Mutating a minibinder against a Bernardetia thioesterase domain

The starting design was a 66-residue helical minibinder that rested its first and third helices against the target, a thioesterase domain-containing protein from Bernardetia. All structures and binding changes described here were computed, and none was checked by measurement.

Target sequence: MNPILAMMKSQEGKKMGAMNPPLSAWLDGRLISASEGELEMEYQVREEMTNPVAILHGGVHAAIMDDLIGMSCFSLALPQVYLSINLTVDFLGQAKVGDKIIAKTILVRKGKTIINFSAEIHHAETGKLISRATSNLVNSGMQSAWAKEEE

Starting binder: GKPPRMNQWDMMAILLRRMPEKHEIPTEEDYQEALDLLERQRPRFTPEEFAQLREMLRDYYESMRQ

Computed backbone of the complex, before any changes:
Amino acid sequence: MNPILAMMKSQEGKKMGAMNPPLSAWLDGRLISASEGELEMEYQVREEMTNPVAILHGGVHAAIMDDLIGMSCFSLALPQVYLSINLTVDFLGQAKVGDKIIAKTILVRKGKTIINFSAEIHHAETGKLISRATSNLVNSGMQSAWAKEEE
Amino acid sequence: GKPPRMNQWDMMAILLRRMPEKHEIPTEEDYQEALDLLERQRPRFTPEEFAQLREMLRDYYESMRQ
């Protein structure tokens, strides 16, 4: 088990808290489970996350899944930074203020140049699928913090 | 000038990367070395961010020794 994943697993059950960047802190998820490239995170729908008809905003579905995919890639402890080149989202169901939702990522394919993830969001009480996404991350060639030497 | 901001995951990666190169299971000396490195990075974080990093590092250390 790589040390990044071991550290993530030590945080299971806990809220991400004052994480940086601010977007992740604003989403305020609770880590349910972590495996290599596959994370589960619980979120609560807040009023500021809703659209004019008081349901979870499409942009927040996308933000949740994109953020969690990034964390899932980080769990692989790769020597290079991978960057998202697309995110395709299907909006399939609704969530309202007070609802708990569970986002889960799936590592579909880990290639040398491109890593493909999918993600789903389910309503926590009913299990209903409310959105799903796919994303490709491309090897940028930039050295990751995992690979950097301390000076 | 202040050092550039760093997200907490990148900070954890830096701390943990040094540990595996020395030992498979971190020793108390590894943990203290990581805490010292983290303390030198205090200006990169708010007090709340720093406190969380210390807790995450402690949680990791304790989990690896059980």

On the binder's helix 1, W9, M12, A13 and L16 covered a hydrophobic target surface that included I4, M7, M19, F74 and W146, while the binder's R17 and R18 reached toward the target's C-terminal end. On helix 3, Q52 hydrogen-bonded to the backbone of a target loop, D59 paired with target K14, and M56 and Y60 lay against the target's N-terminal helix. Each design was made from, and compared with, the best one so far, called the parent sequence.

1. Carrying R to M at position 18 and Q to E at position 52, the binder was predicted to bind more weakly than the parent sequence. Methionine could not keep the salt bridge from binder R18 to target E150. Binder E52 still bonded to the backbone of target A18 but lost the bond to target M16, plausibly because glutamate lacks glutamine's side-chain hydrogen-bond donor.

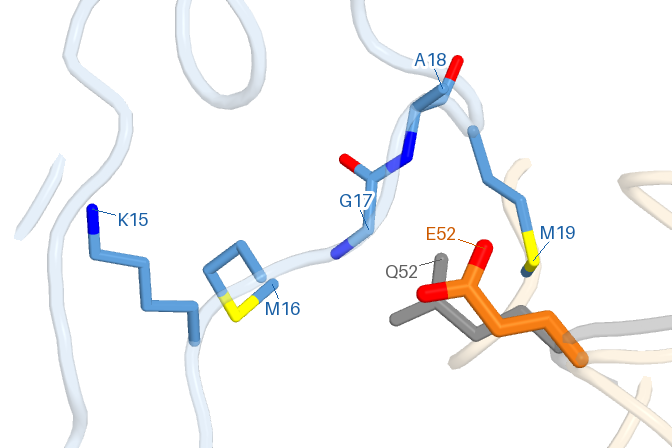
Q to E at position 52 beside target M16, G17 and A18, with the old side chain gray, the new one orange and target residues blue. These views use one predicted model apiece and draw its polar contacts as dashes; the description keeps to bonds found in a majority of the models.

2. Mutations E to Q at position 55 and Y to L at position 60 sent predicted affinity sharply down. On helix 3, E55 had only grazed target K14, whereas Y60 had lain against target A6 and M7. The mutant could not be placed reliably, so blaming the lost aromatic ring is only an inference.

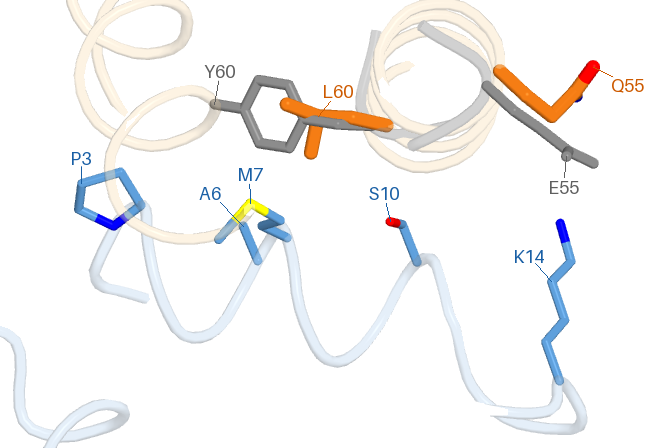
Y to L at position 60 and E to Q at position 55, near target A6, M7 and K14.

3. The predicted outcome of L to V at position 16 and Y to M at position 60 was a loss of binding. The shorter valine kept target P3 and M7 but no longer reached I4, and the methionine kept target M7 but not A6. Both mutations appeared to thin the cover over the target's N-terminal helix.

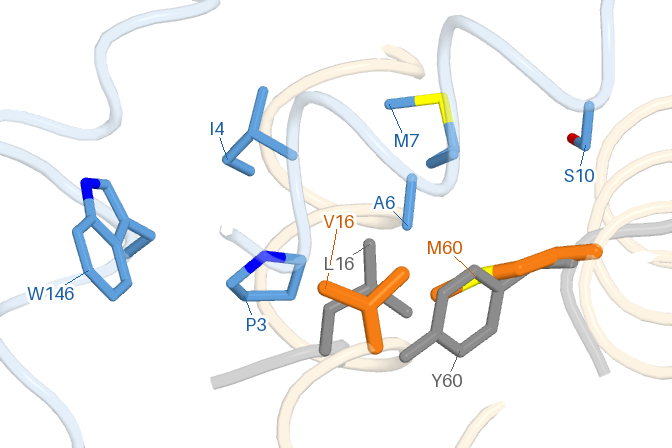
L to V at position 16 and Y to M at position 60, near target I4, A6 and M7.

4. Consider A to P at position 13 with Q to A at position 52: the pair badly hurt predicted binding. No dependable model of the complex emerged. Binder A13 had nestled against target F74, A145 and W146, and proline may have distorted helix 1 there. Alanine at 52 also had no side-chain amide to offer the target loop.

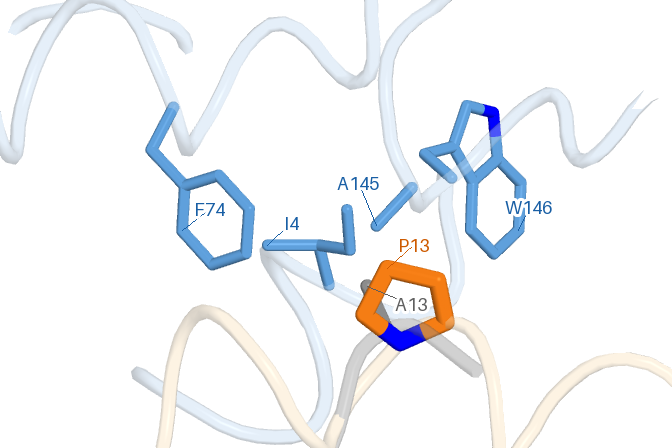
A to P at position 13, near target F74, A145 and W146.

5. With Q to Y at position 8 and I to L at position 14, the modelled interaction was weaker than the parent's. Binder Q8 had hydrogen-bonded to the backbone of target M19 and N20. Tyrosine merely leaned on that loop, where its bulk may have fitted awkwardly. Position 14 brushed target A145 both before and after.

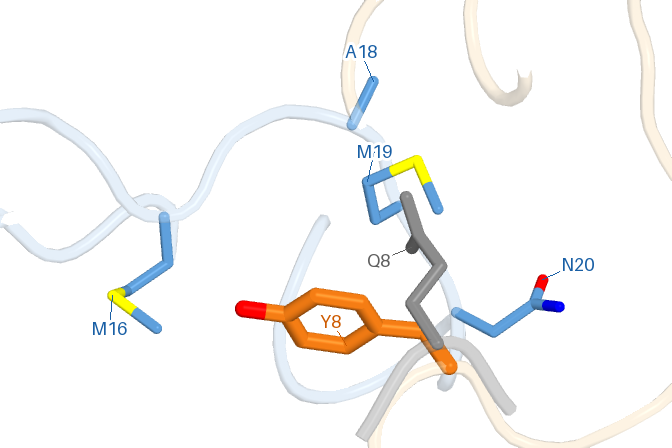
Q to Y at position 8, near target M16, M19 and N20.

6. For W to M at position 9 and R to D at position 17, computed affinity fell steeply. Binder W9 had touched target F74 and a cluster of methionines, while R17 had lain on target W146 and bonded to the backbone of target A147. Aspartate may have been unwelcome near the target's glutamate-rich tail, but without a trustworthy structure the cause stayed open.

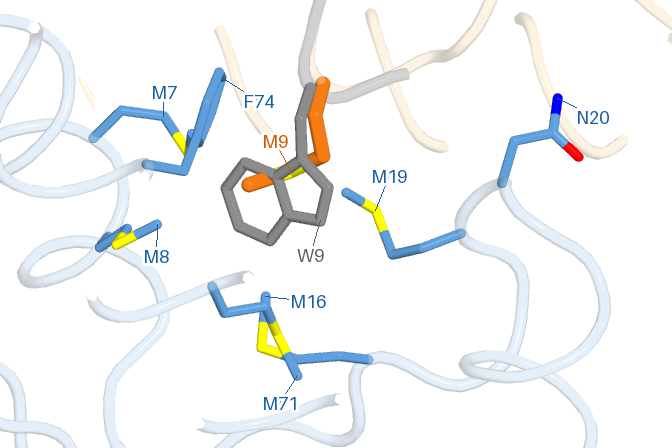
W to M at position 9, near target M7, M16, M19 and F74.

7. The expected result of Q to G at position 8 and D to L at position 10 was essentially no change in binding. Glycine bonded to the backbone of target M19 through its own backbone, and leucine met target A145 as aspartate had. Neither original side chain seemed essential, but the parent sequence stayed.

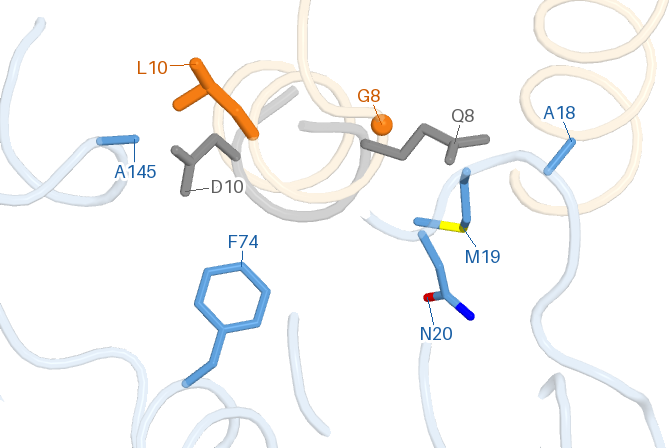
Q to G at position 8 and D to L at position 10, near target M19, N20 and A145.

8. Take M to I at position 12 with P to S at position 20: together they greatly helped predicted binding. Binder M12 had contacted only target M7, whereas isoleucine also reached M19 and F74. Serine settled against target P3, which proline had hardly met, and binder Y60 gained that contact too. The branched isoleucine may have filled the hydrophobic patch better, and removing proline may have relaxed helix 1. Both mutations entered the parent sequence.

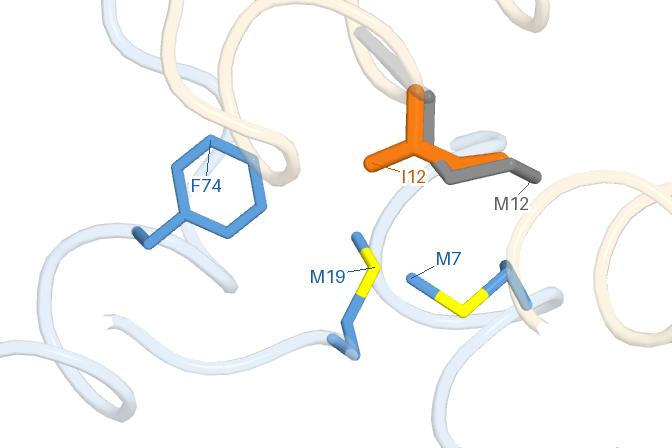
M to I at position 12, near target M7, M19 and F74.

9. Carrying L to F at position 16 and R to H at position 17, the binder formed a far weaker predicted interaction than its new parent. Phenylalanine kept target M7 but lost P3 and I4. Histidine picked those up and stayed on target W146, yet lacked arginine's hydrogen bonds to the backbone of target A147 and K148. The rearranged packing apparently did not compensate.

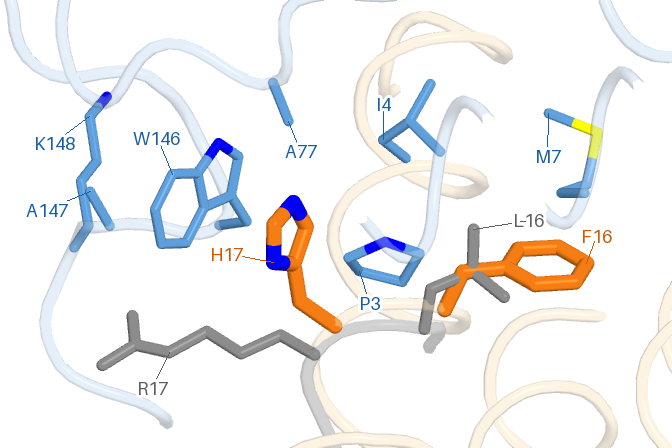
R to H at position 17 and L to F at position 16, near target P3, I4, M7 and W146.

10. Mutations A to V at position 13 and R to F at position 18 lowered predicted affinity. Valine touched the same target residues as alanine, namely F74, A145 and W146. Phenylalanine found no lasting partner, whereas binder R18 had formed a salt bridge with target E151 in this parent. As in design 1, losing a positive charge beside the acidic tail was a plausible cost.

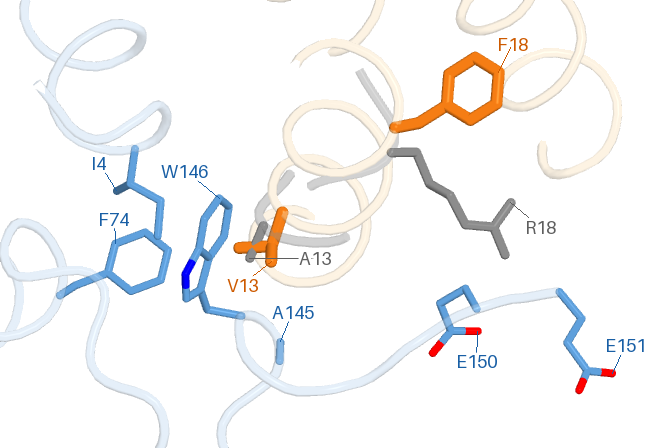
A to V at position 13 and R to F at position 18, near target F74, W146 and E151.

11. The computed outcome of Q to G at position 8 and W to V at position 9 was an improvement in binding. Glycine gave up a hydrogen bond to the backbone of target A18 and only skimmed target M19. Valine left the target methionines that tryptophan had touched, kept F74 and added P21. Smaller residues may have let helix 1 sit more comfortably, though the contacts alone did not explain the gain. Both mutations were carried forward.

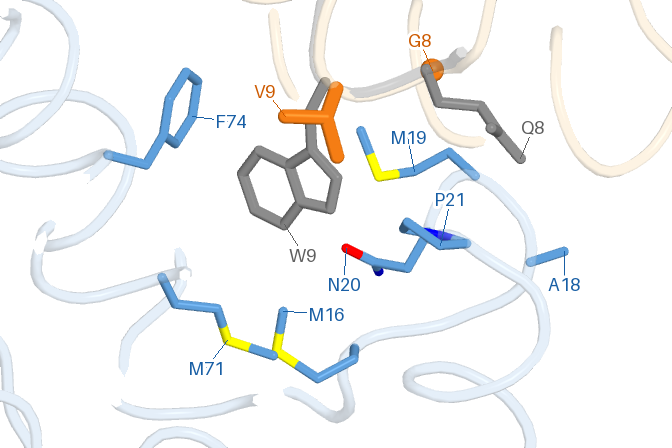
W to V at position 9 and Q to G at position 8, near target M19, P21 and F74.

12. Next came Q to T at position 52 and D to P at position 59, which severely hurt modelled binding. Threonine stayed against the target loop but lost glutamine's hydrogen bonds to the backbone of target M16, A18 and M19. Proline gave up the hydrogen bond to target Q11 and the salt bridge to target K14, and probably strained helix 3. Binder E55 also lost its bridge to that lysine.

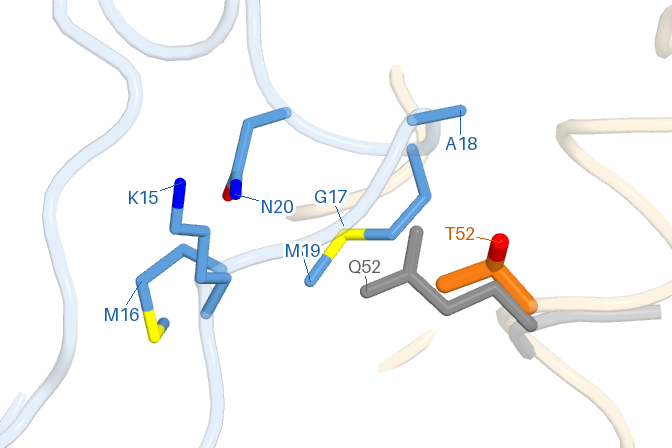
Q to T at position 52, near target M16, G17, A18 and M19.

13. With V to W at position 9 and S to Y at position 20, predicted binding roughly matched that of the parent sequence, which was kept. Tryptophan returned to the target's methionines and hydrogen-bonded to target N20, but binder I12 lost target M19 and binder A13 lost target F74. Those shifts may have cancelled out. Tyrosine rested on target P3, as serine had.

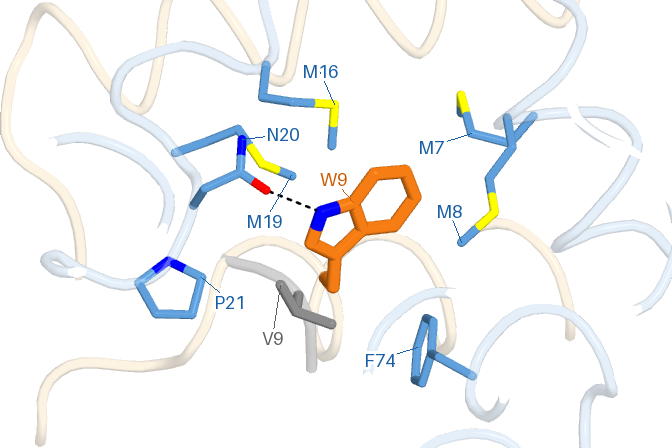
V to W at position 9, near target M7, M19, N20 and F74.

14. For A to R at position 13 and M to L at position 56, expected affinity dropped a long way. Arginine kept target W146 but lost F74 and A145, suggesting that a long, charged side chain fitted this snug hydrophobic spot poorly. On helix 3, leucine retained target M7 and M19 but lost Q11, which may have added to the damage.

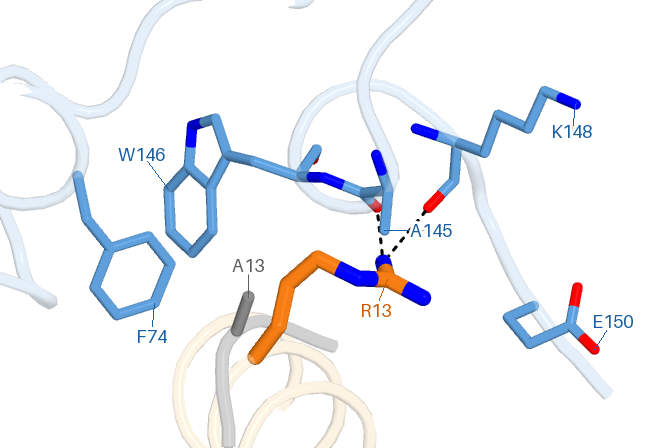
A to R at position 13, near target F74, A145 and W146.

15. The predicted effect of L to M at position 16 and L to M at position 37 was a loss of binding. Position 16 still touched target P3, I4 and M7, and position 37, on helix 2, still touched target E150. Apart from binder Y60 slipping off target P3, the contacts offered little explanation.

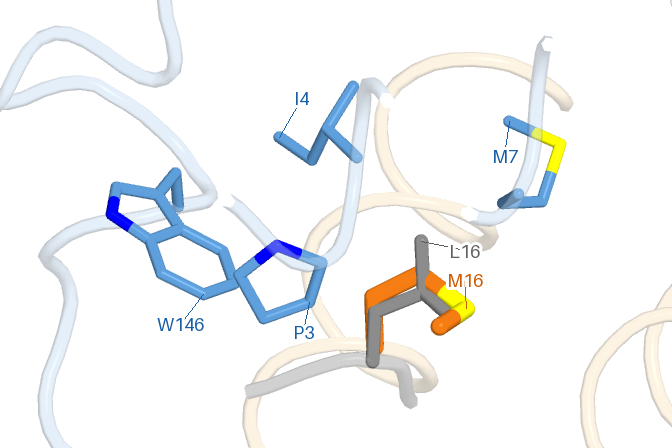
L to M at position 16, near target P3, I4 and M7.

16. Consider L to M at position 37 with Y to M at position 60: this pair greatly weakened predicted binding. Binder L37 had touched target E150, and Y60 had spanned target P3, A6 and M7. The mutant's placement was too uncertain to read, but designs 2 and 3 had also suffered without the tyrosine, suggesting that its broad ring mattered.

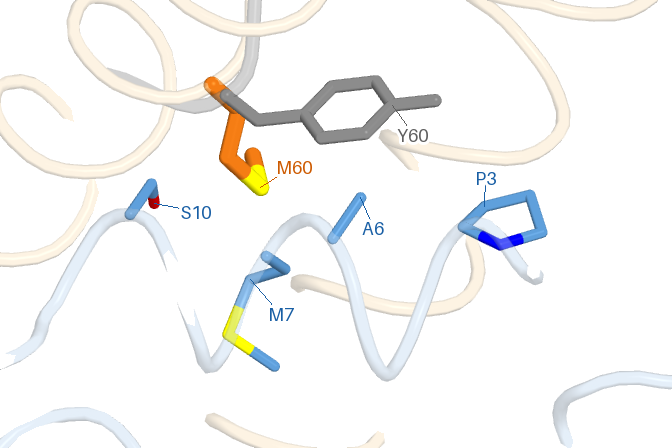
Y to M at position 60, near target P3, A6 and M7.

17. Carrying I to E at position 12 and L to A at position 37, the binder had a far weaker computed interaction than the parent sequence. Glutamate kept target M7 but lost M19 and F74, and putting a charge among these nonpolar side chains was probably costly. Alanine scarcely reached target E150, and binder M56 came away from target Q11 and M19.

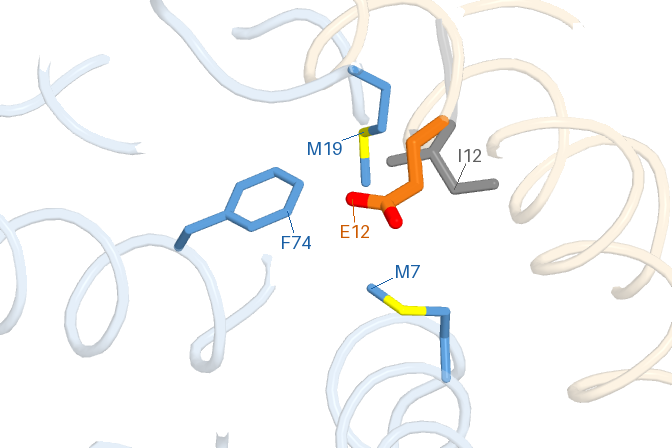
I to E at position 12, near target M7, M19 and F74.

18. Mutations A to I at position 13 and R to D at position 17 brought predicted affinity down. Isoleucine preserved the contacts with target F74, A145 and W146. Aspartate made only glancing contact with target W146 and lost the bond to the backbone of target A147, presumably because it lacked arginine's reach and hydrogen-bond donors.

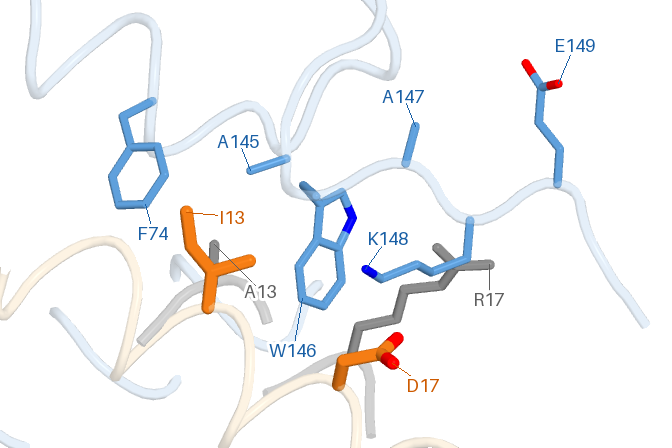
A to I at position 13 and R to D at position 17, near target F74, W146 and A147.

19. The modelled outcome of G to Y at position 8 and R to V at position 17 was a large loss of binding. No reliable bound arrangement was found. Tyrosine may have crowded the loop where glycine had just brushed target M19, and valine was unlikely to reproduce arginine's hold on target W146 and A147.

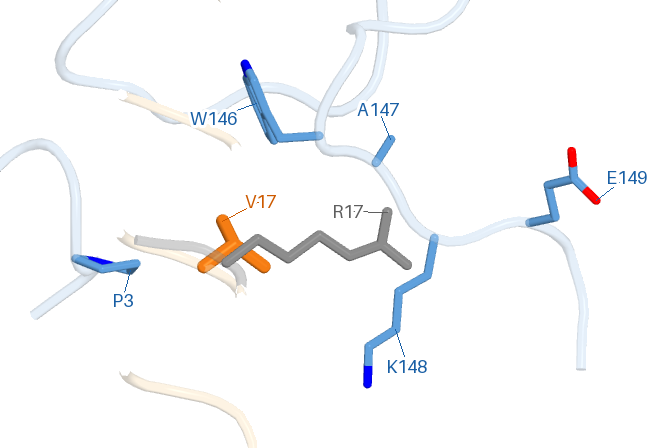
R to V at position 17, near target W146, A147 and K148.

The best sequence overall was design 11, which was predicted to bind far better than the start. It carried Q to G at position 8, W to V at position 9, M to I at position 12 and P to S at position 20.

Final binder: GKPPRMNGVDMIAILLRRMSEKHEIPTEEDYQEALDLLERQRPRFTPEEFAQLREMLRDYYESMRQ

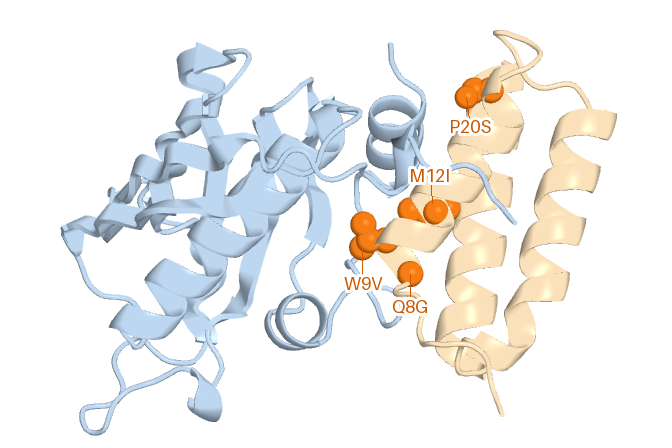
The whole final complex, with the target pale blue, the binder pale orange and side chains that differ from the start as orange spheres.

Because mutations came in pairs, the preferences of single positions remained inferences. On helix 1, the predictions favored a compact hydrophobic face: I12 against target M7, M19 and F74, a small A13 against target F74, A145 and W146, and L16 across target P3, I4 and M7. Glycine at binder position 8, valine at 9 and serine at 20 suited that face, and a large ring at 9 was not required. Arginines were favored at 17, for target W146 and the neighboring backbone, and at 18, for the acidic tail.

On helix 3, the predictions favored Q52 for hydrogen bonds to the target loop, M56 and an aromatic Y60 against the target's N-terminal helix, and an acidic D59 beside target Q11 and K14. They disfavored designs with proline at binder position 13 or 59, a charge at 12 or 13, tyrosine at 8, or any of the replacements tried for the binder's A13, L16, R17, R18, L37, Q52 and Y60.